User: A loop tryptophan stands out at this site on an N-acetyltransferase domain-containing protein.
The target: MRAQRADDAEALHEAFGDEATMRWWSSAPHATLDETRTYLSTRTDQPGQRGWVMTVKGTDRAIGTVWAGERRAGVSEIGYMLVPGAARQGYAREGVSRLLDLLFSEEGHRRVFADTDPDNASSNALLTRLGFTLEGRLRAEWETHIGVRDTLLWGLLAEEWTSR
The starting minibinder: RSPALARILEAARVNRSGDSTIEELAAAYRRATEAERRAIRDGRRTGDFSGAGPPPRSMREFHRIFTLLARLLLAVGEVD

Computed backbone of the complex, before any changes:
């Protein structure tokens, strides 16, 4: 993984501009490449918002992103997204696993959490495989471009990750 | 305070979208002082809106705010 850059927009617009990919996110797809480029120019190297890209070994082309945001001391929220062509190759599991190693093993977090739409089957399956616990369903939590949505809250503790 | 920036953050928090929202925000941006407009451009680049309200509280809020800012800045011609 490496830090995300604005010039990753050409690769990442395959996801940010894709309706199926963005269906479970908090906004409609980006209409233009310039929208994605401008969005990606935001600084993402601070504790409250850090962003990386996933690349295939030997290439610099982004195939997805992972994010972390510290919400309280020792507790971070995470997110991730893959371009559609990369979604079936274990890349999300690898990228999120490396982020969890960073947060738990290097930075000493006690807890990591993630929110998902209940209907996002692939994301829910990934969090289950990584050992996250489904902690609750938050009813009518978000209004997005597809309507009012419930949210699943997933949590993972340091001892659960490090003893795996 | 930055009234234009506060309106942008509020629009993102209540999930206001569509062309009329961008038009309203663009009008507010154009009426703002140059110091306010610079604060919006700099806040997008740095992620620091400390004078306009609380920082984003979640990934979904961050995504909405910065998507809306990207659309606004493109609409007013203030892109990098």
């Amino acid at each position: 993984m490496r830090a995300q850059r604005a010039d990753d927009a050409e690769a990442l617009h395959e996801a940010f501009g894709d309706e199926a990919t963005m269906r479970w996110w908090s906004s409609a797809p980006h209409a233009t490449l310039d929208e994605t480029r401008t969005y990606l120019s935001t600084r993402t190297d601070q504790p409250g918002q850090r962003g990386w890209v996933m690349t295939v070994k030997g290439t610099d082309r982004a195939i997805g992103t992972v994010w972390a945001g510290e919400r309280r001391a020792g507790v971070s929220e995470i997110g991730y997204m893959l371009v559609p062509g990369a979604a079936r190759q274990g890349y999300a599991r690898e990228g999120v696993s490396r982020l969890l190693d960073l947060l738990f093993s290097e930075e000493g977090h006690r807890r990591v959490f993630a929110d998902t739409d209940p209907d996002n089957a692939s994301s829910n399956a990934l969090l289950t495989r990584l050992g996250f616990t489904l902690e609750g369903r938050l009813r009518a939590e978000w209004e997005t471009h597809i309507g009012v949505r419930d949210t699943l809250l997933w949590g993972l503790l340091a001892e659960e990750w490090t003893s795996r | 305070r930055s009234p234009a920036l506060a309106r942008i953050l509020e629009a993102a928090r209540v999930n206001r979208s569509g062309d009329s929202t961008i038009e309203e925000l663009a009008a507010a941006y154009r009426r703002a002082t140059e110091a306010e407009r610079r604060a919006i451009r700099d806040g997008r680049r740095t992620g620091d809106f400390s004078g306009a309200g609380p920082p984003p509280r979640s990934m979904r809020e961050f995504h909405r705010i910065f998507t809306l800012l990207a659309r606004l800045l493109l609409a007013v011609g203030e892109v990098d």

Model: Structures and outcomes here are computed rather than measured, each effect resting on how a predicted interface is rated. Edited residues are the binder's; their contacts are the target's.

User: The first round is p.Asn15Ala + p.Phe62Glu + p.Arg64Leu + p.Phe66Asp. The phenylalanines touch target Tyr39, Thr42 and Gln49; Arg64 hydrogen-bonds to the target's backbone. Might predicted binding be poorer?

Model: Yes, poorer binding is expected, with no reliable pose. Acids probably suit those ring positions badly.

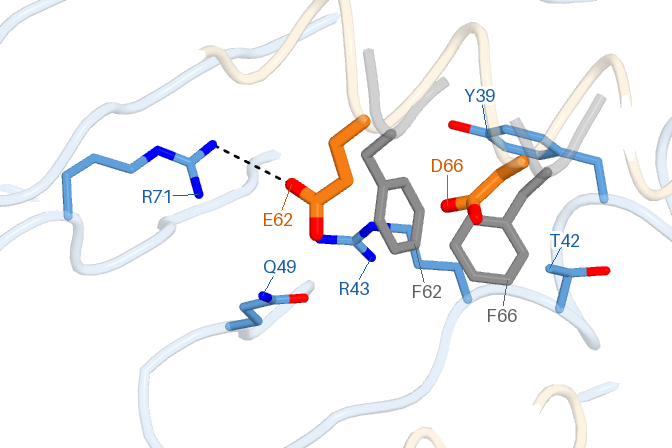
p.Phe66Asp + p.Phe62Glu near Tyr39, Thr42 and Gln49, with old side chains gray, new ones orange and target residues blue. Dashes in these pictures mark polar contacts in a single prediction; the description keeps to bonds found in a majority of the models.

User: Assume p.Ser17Ile + p.Arg44Phe + p.Arg60Lys + p.Phe66Leu. Arg44 hydrogen-bonds to target Thr38 and Ser41, Arg60 pairs with Asp115, and Phe66 touches Tyr39. Does predicted binding drop?

Model: No, it is predicted to rise, making this the running best. Phe44 rests on Thr38 and gains a backbone hydrogen bond to Thr42. Lys60 keeps the salt bridge, though not the Thr151 bond, and Leu66 preserves the packing. No single edit can take credit.

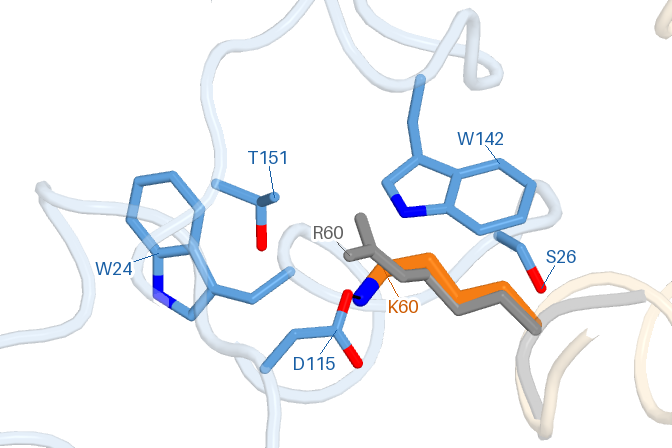
p.Arg60Lys near Ser26, Asp115 and Trp142.

User: Is p.Phe44Trp + p.Arg57Gly + p.Phe62Ile + p.Leu74Val likely to hurt? Phe44 meets target Thr38, Phe62 meets Gly48 and Gln49, and Leu74 meets Asp34 and Glu35.

Model: Yes, it likely hurts badly; no dependable pose emerges. All stay hydrophobic at those contacts, so shape may matter.

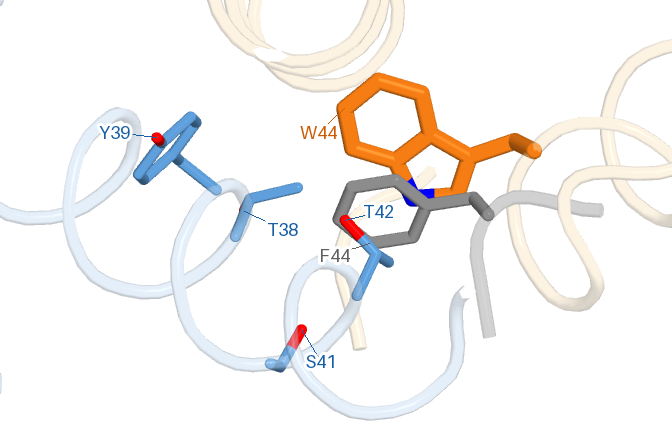
p.Phe44Trp near Thr38 and Thr42.

User: Is predicted binding worse or better with p.Lys60Asp + p.Glu61Met + p.Ala70Lys + p.Leu74Tyr? Lys60 pairs with target Asp115; Ala70 sits against Thr38 and Tyr39.

Model: Far worse in prediction, with placement uncertain. Asp60 could repel Asp115, and Lys70 may not fit.

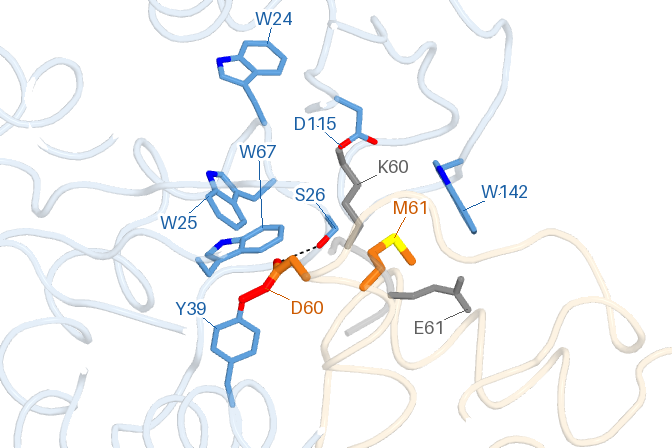
p.Lys60Asp + p.Glu61Met near Asp115 and Trp142.

User: Might p.Arg57Phe + p.Ser58Arg + p.Leu74Arg + p.Val79Lys be expected to bind more poorly? Ser58 touches target Trp142; Arg57 only grazes Arg71 and Glu77.

Model: Yes, much poorer binding is expected, without a trustworthy pose. Crowding at 58 or lost packing at 74 could contribute.

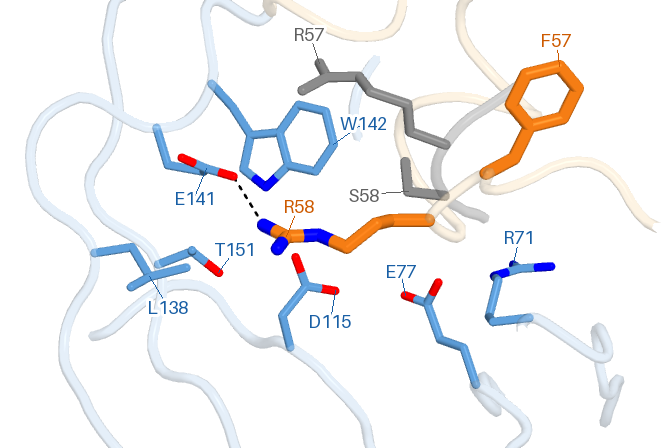
p.Ser58Arg + p.Arg57Phe near Arg71, Glu77 and Trp142.

User: Assume p.Thr46Arg + p.Lys60Arg + p.Phe62Arg + p.Gly77Asp. Lys60 pairs with target Asp115, and Phe62 covers Gly48 and Gln49. Does predicted binding drop?

Model: Yes, it is predicted to drop. Arg60 keeps the salt bridge and regains Thr151, but Arg62 merely brushes the target, and binder Phe44 loses its hydrogen bond. Removing the ring is a plausible cause.

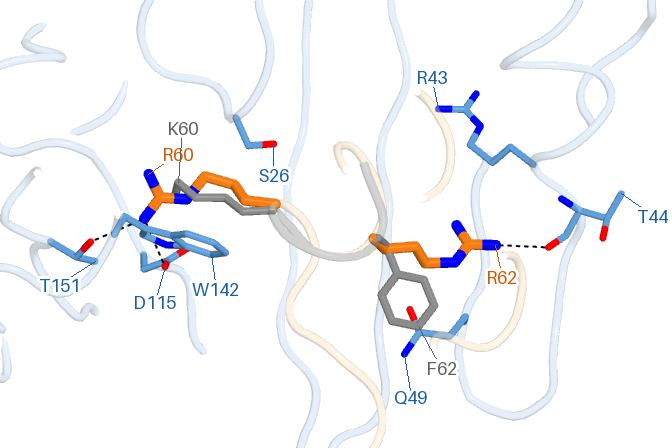
p.Lys60Arg + p.Phe62Arg near Asp115 and Gln49.

User: Is p.Ser58Gly + p.Met59Ile + p.Thr67Val + p.Ala70Ile likely to hurt? Met59 lies against target Trp67, Ala68, Glu77 and Ile78; Thr67 hydrogen-bonds to His30.

Model: Yes, likely severely, and the pose is unresolved. Valine lacks threonine's hydroxyl, and branched isoleucines may fit poorly in helix 4.

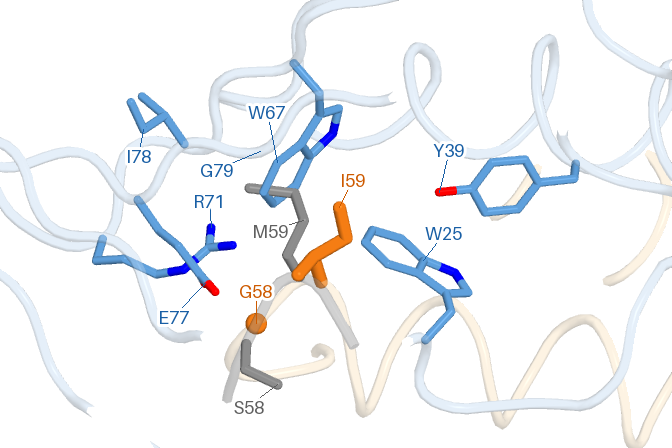
p.Met59Ile + p.Ser58Gly near Trp67, Glu77 and Ile78.

User: Worse or better with p.Gly47Thr + p.Ser58Gln + p.Phe62Ser + p.Val79His? Ser58 touches target Trp142, and Phe62 touches Gln49.

Model: Predicted binding is far worse, with no credible pose. Serine probably cannot cover the surface the ring does.

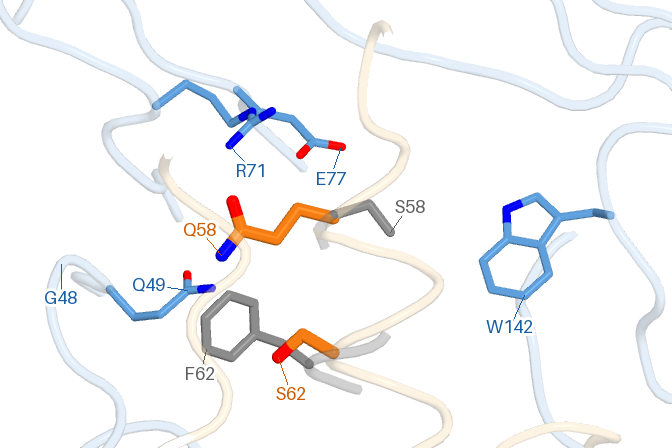
p.Ser58Gln + p.Phe62Ser near Gln49 and Trp142.

User: Might p.Lys60Glu + p.Arg71Asn + p.Leu74Lys be expected to bind more poorly? Lys60 and Arg71 form salt bridges with target Asp115 and Glu35.

Model: Yes, far poorer binding is expected, and placement is doubtful. Removing both positive partners for these acids may explain it.

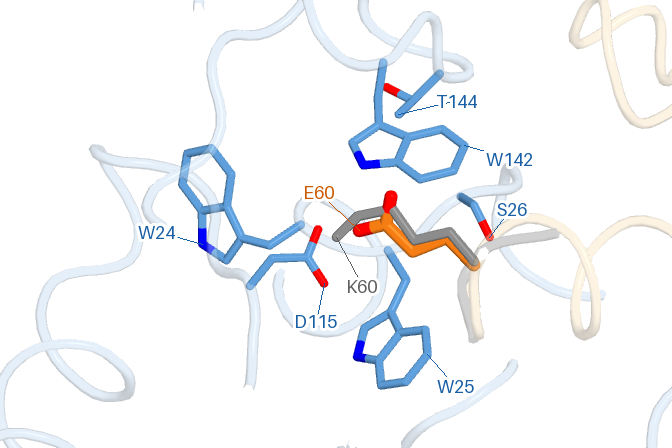
p.Lys60Glu near Asp115 and Trp142, laid onto the earlier pose.

User: Assume p.Leu9Val + p.Ser20Ala + p.Thr33Ser, where no old residue steadily touches the target. Does predicted binding drop?

Model: No, it is predicted to rise, and this becomes the running best. The new residues make no steady contact either, but binder Ile17 now reaches Ser27, and Leu74 reaches Thr38. The effect may be indirect.

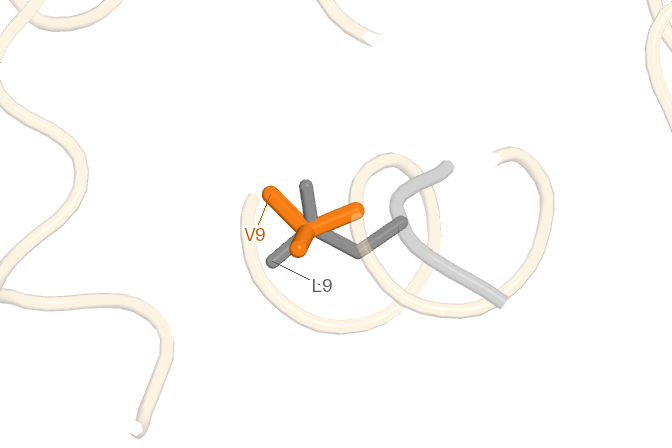
p.Leu9Val, with no target residue close enough to draw.

User: Is p.Asn15Asp + p.Arg38Lys + p.Met59Phe + p.Leu66Tyr likely to hurt? Asn15 touches target Thr144, Met59 touches Trp67, and Leu66 touches Tyr39 and Thr42.

Model: Yes, it likely hurts greatly. Phe59 spreads onto Gly69 and Tyr66 keeps its position's contacts, but Asp15 lands beside Glu143. Repulsion may outweigh the added packing.

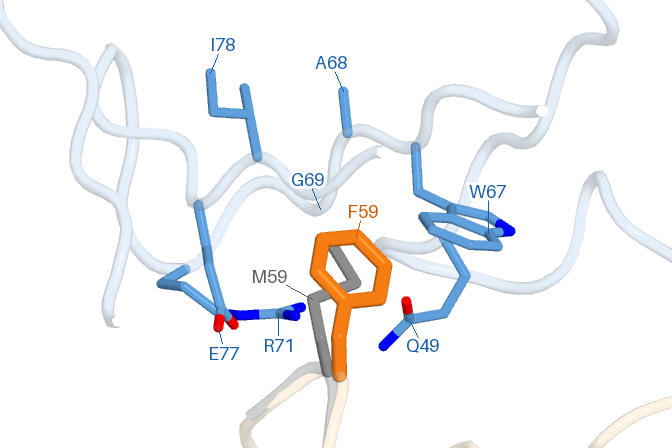
p.Met59Phe near Trp67, Gly69 and Glu77.

User: Worse or better with p.Asn15Ser + p.Asp48Asn + p.Lys60Phe? Asn15 meets target Thr144; Lys60 lies against Ser26 and Trp142.

Model: Worse, by prediction. Ser15 hydrogen-bonds to Thr144's backbone and Phe60 adds Trp25 and Thr144, but binder Arg64 loses Trp142. The ring may disturb its neighbours, and it offers Asp115 no charge.

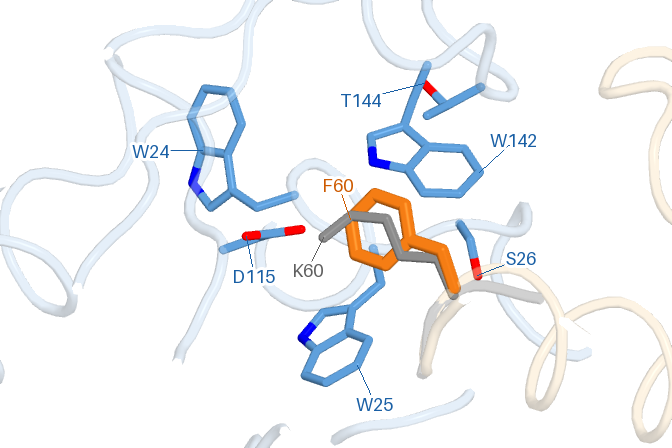
p.Lys60Phe near Trp25, Asp115 and Trp142.

User: Might p.Arg1Pro + p.Glu23Arg + p.Ala39Ile + p.Gly51Ala be expected to bind more poorly? None of these positions has a steady target contact.

Model: No, it is predicted to bind better, and it becomes the running best. Contacts do not explain the gain.

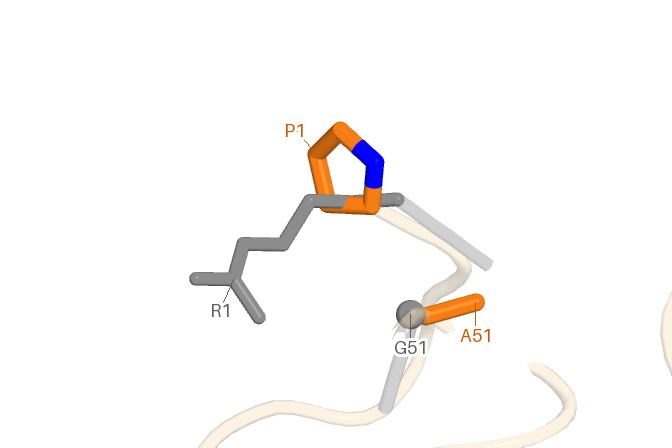
p.Arg1Pro + p.Gly51Ala, with no target residue close enough to draw.

User: Assume p.Arg64Lys + p.Ala70Glu + p.Arg71Tyr + p.Leu74Ile. Arg64 hydrogen-bonds to the backbones of target Ser26 and Glu143; Arg71 pairs with Glu35. Does predicted binding drop?

Model: Yes, a steep drop is predicted, with no reliable pose. Lysine may not bridge both loops as arginine's forked tip can, and tyrosine lacks the charge for Glu35.

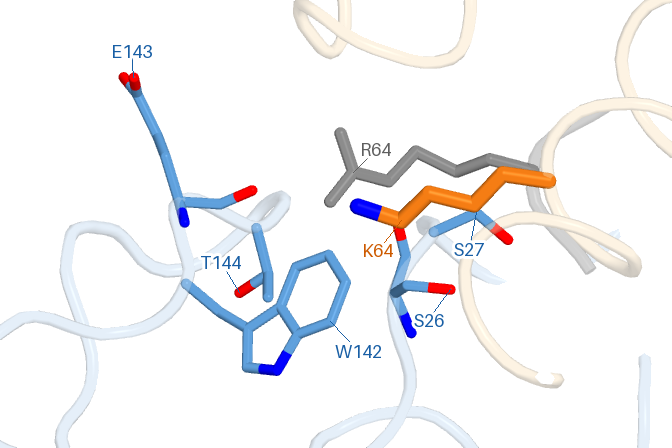
p.Arg64Lys near Ser26 and Glu143, laid onto the earlier pose.

User: Is p.Ile17Ser + p.Phe62Leu + p.Leu74Thr likely to hurt? These touch target Ser27, Gly48 and Gln49, and Asp34 and Glu35, respectively.

Model: Yes, likely a great deal. Contacts with Ser27 from position 17, with Gly48 and with Asp34 disappear. Thr74 hydrogen-bonds to Thr38, apparently too little compensation for the lost packing.

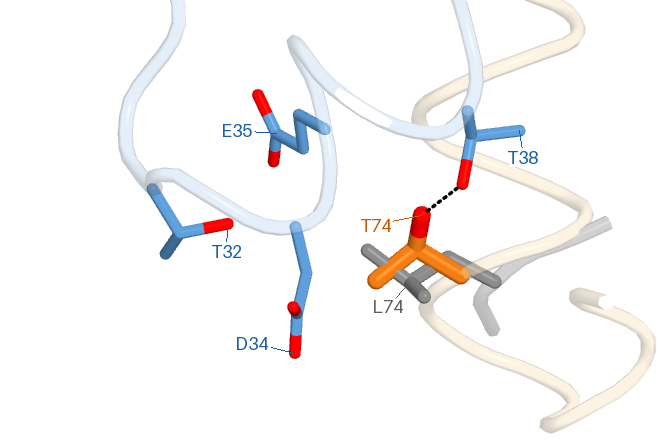
p.Leu74Thr near Asp34, Glu35 and Thr38.

User: Worse or better with p.Asn15Ser + p.Thr46Lys + p.Ser58Asn + p.Leu74Arg? Ser58 rests on target Trp142, and Leu74 on Asp34 and Glu35.

Model: Far worse in prediction. Arg74 forms a salt bridge with Glu35, but the pose shifts and binder Phe44 and Arg45 lose backbone hydrogen bonds. Charge pairing seems no substitute for leucine's fit.

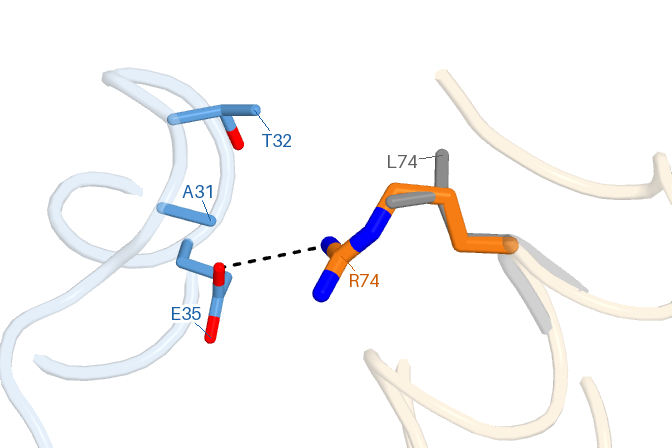
p.Leu74Arg near Glu35, with the old binder laid onto the new pose.

User: Might p.Ile17Phe + p.Arg45Gln + p.Arg64Ala + p.Arg71Glu be expected to bind more poorly? Arg45 bonds backbone to backbone with target Arg43, Arg64 links Ser26 and Glu143, and Arg71 pairs with Glu35.

Model: Yes, much poorer binding is expected, with no dependable pose. Alanine cannot make arginine's side-chain bonds, and Glu71 could repel Glu35.

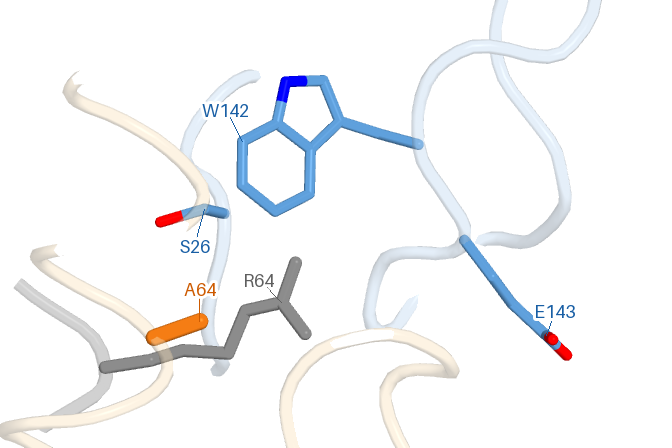
p.Arg64Ala near Ser26, Trp142 and Glu143.

User: Which design is best overall, and what does this target want?

Model: The design combining rounds 2, 10 and 13 has a confidently modelled interface and far better predicted binding than the start: PSPALARIVEAARVNRIGDATIRELAAAYRRASEAERRIIRDGFRTGDFSAAGPPPRSMKEFHRILTLLARLLLAVGEVD

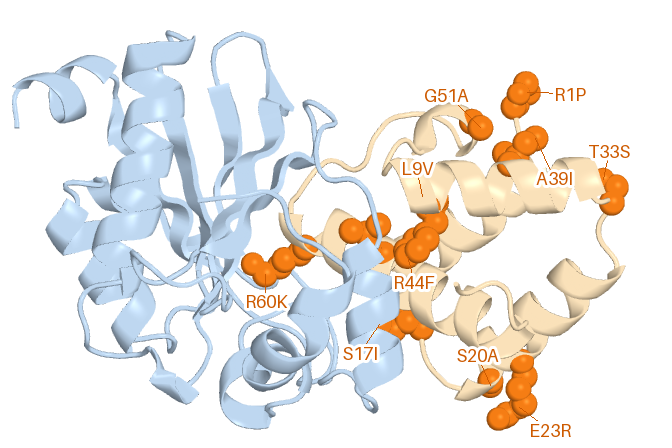
The final complex, target pale blue and binder pale orange, with changed side chains as orange spheres.

Edits always come grouped, so individual preferences are inferences. Binder helix 4 carries most of the interface. The predictions favor positive charge at 60 for target Asp115, arginine at 64 for the loop backbones around Trp142, and arginine at 71 for Glu35. They favor Met59 against target Trp67, Phe62 against Gln49, Leu66 and a small Ala70 against Tyr39, and Leu74 against Asp34 and Glu35.

Binder Thr67 hydrogen-bonds to target His30, and His63, never edited, to Ser27 and Tyr39. Outside that helix, binder Phe44 packs against target Thr38, and a small Ser58 against Trp142.

The predictions argue against acids at binder positions 15, 60 and 71, bulk at 70, and every tested replacement of Phe62, Arg64 or Leu74.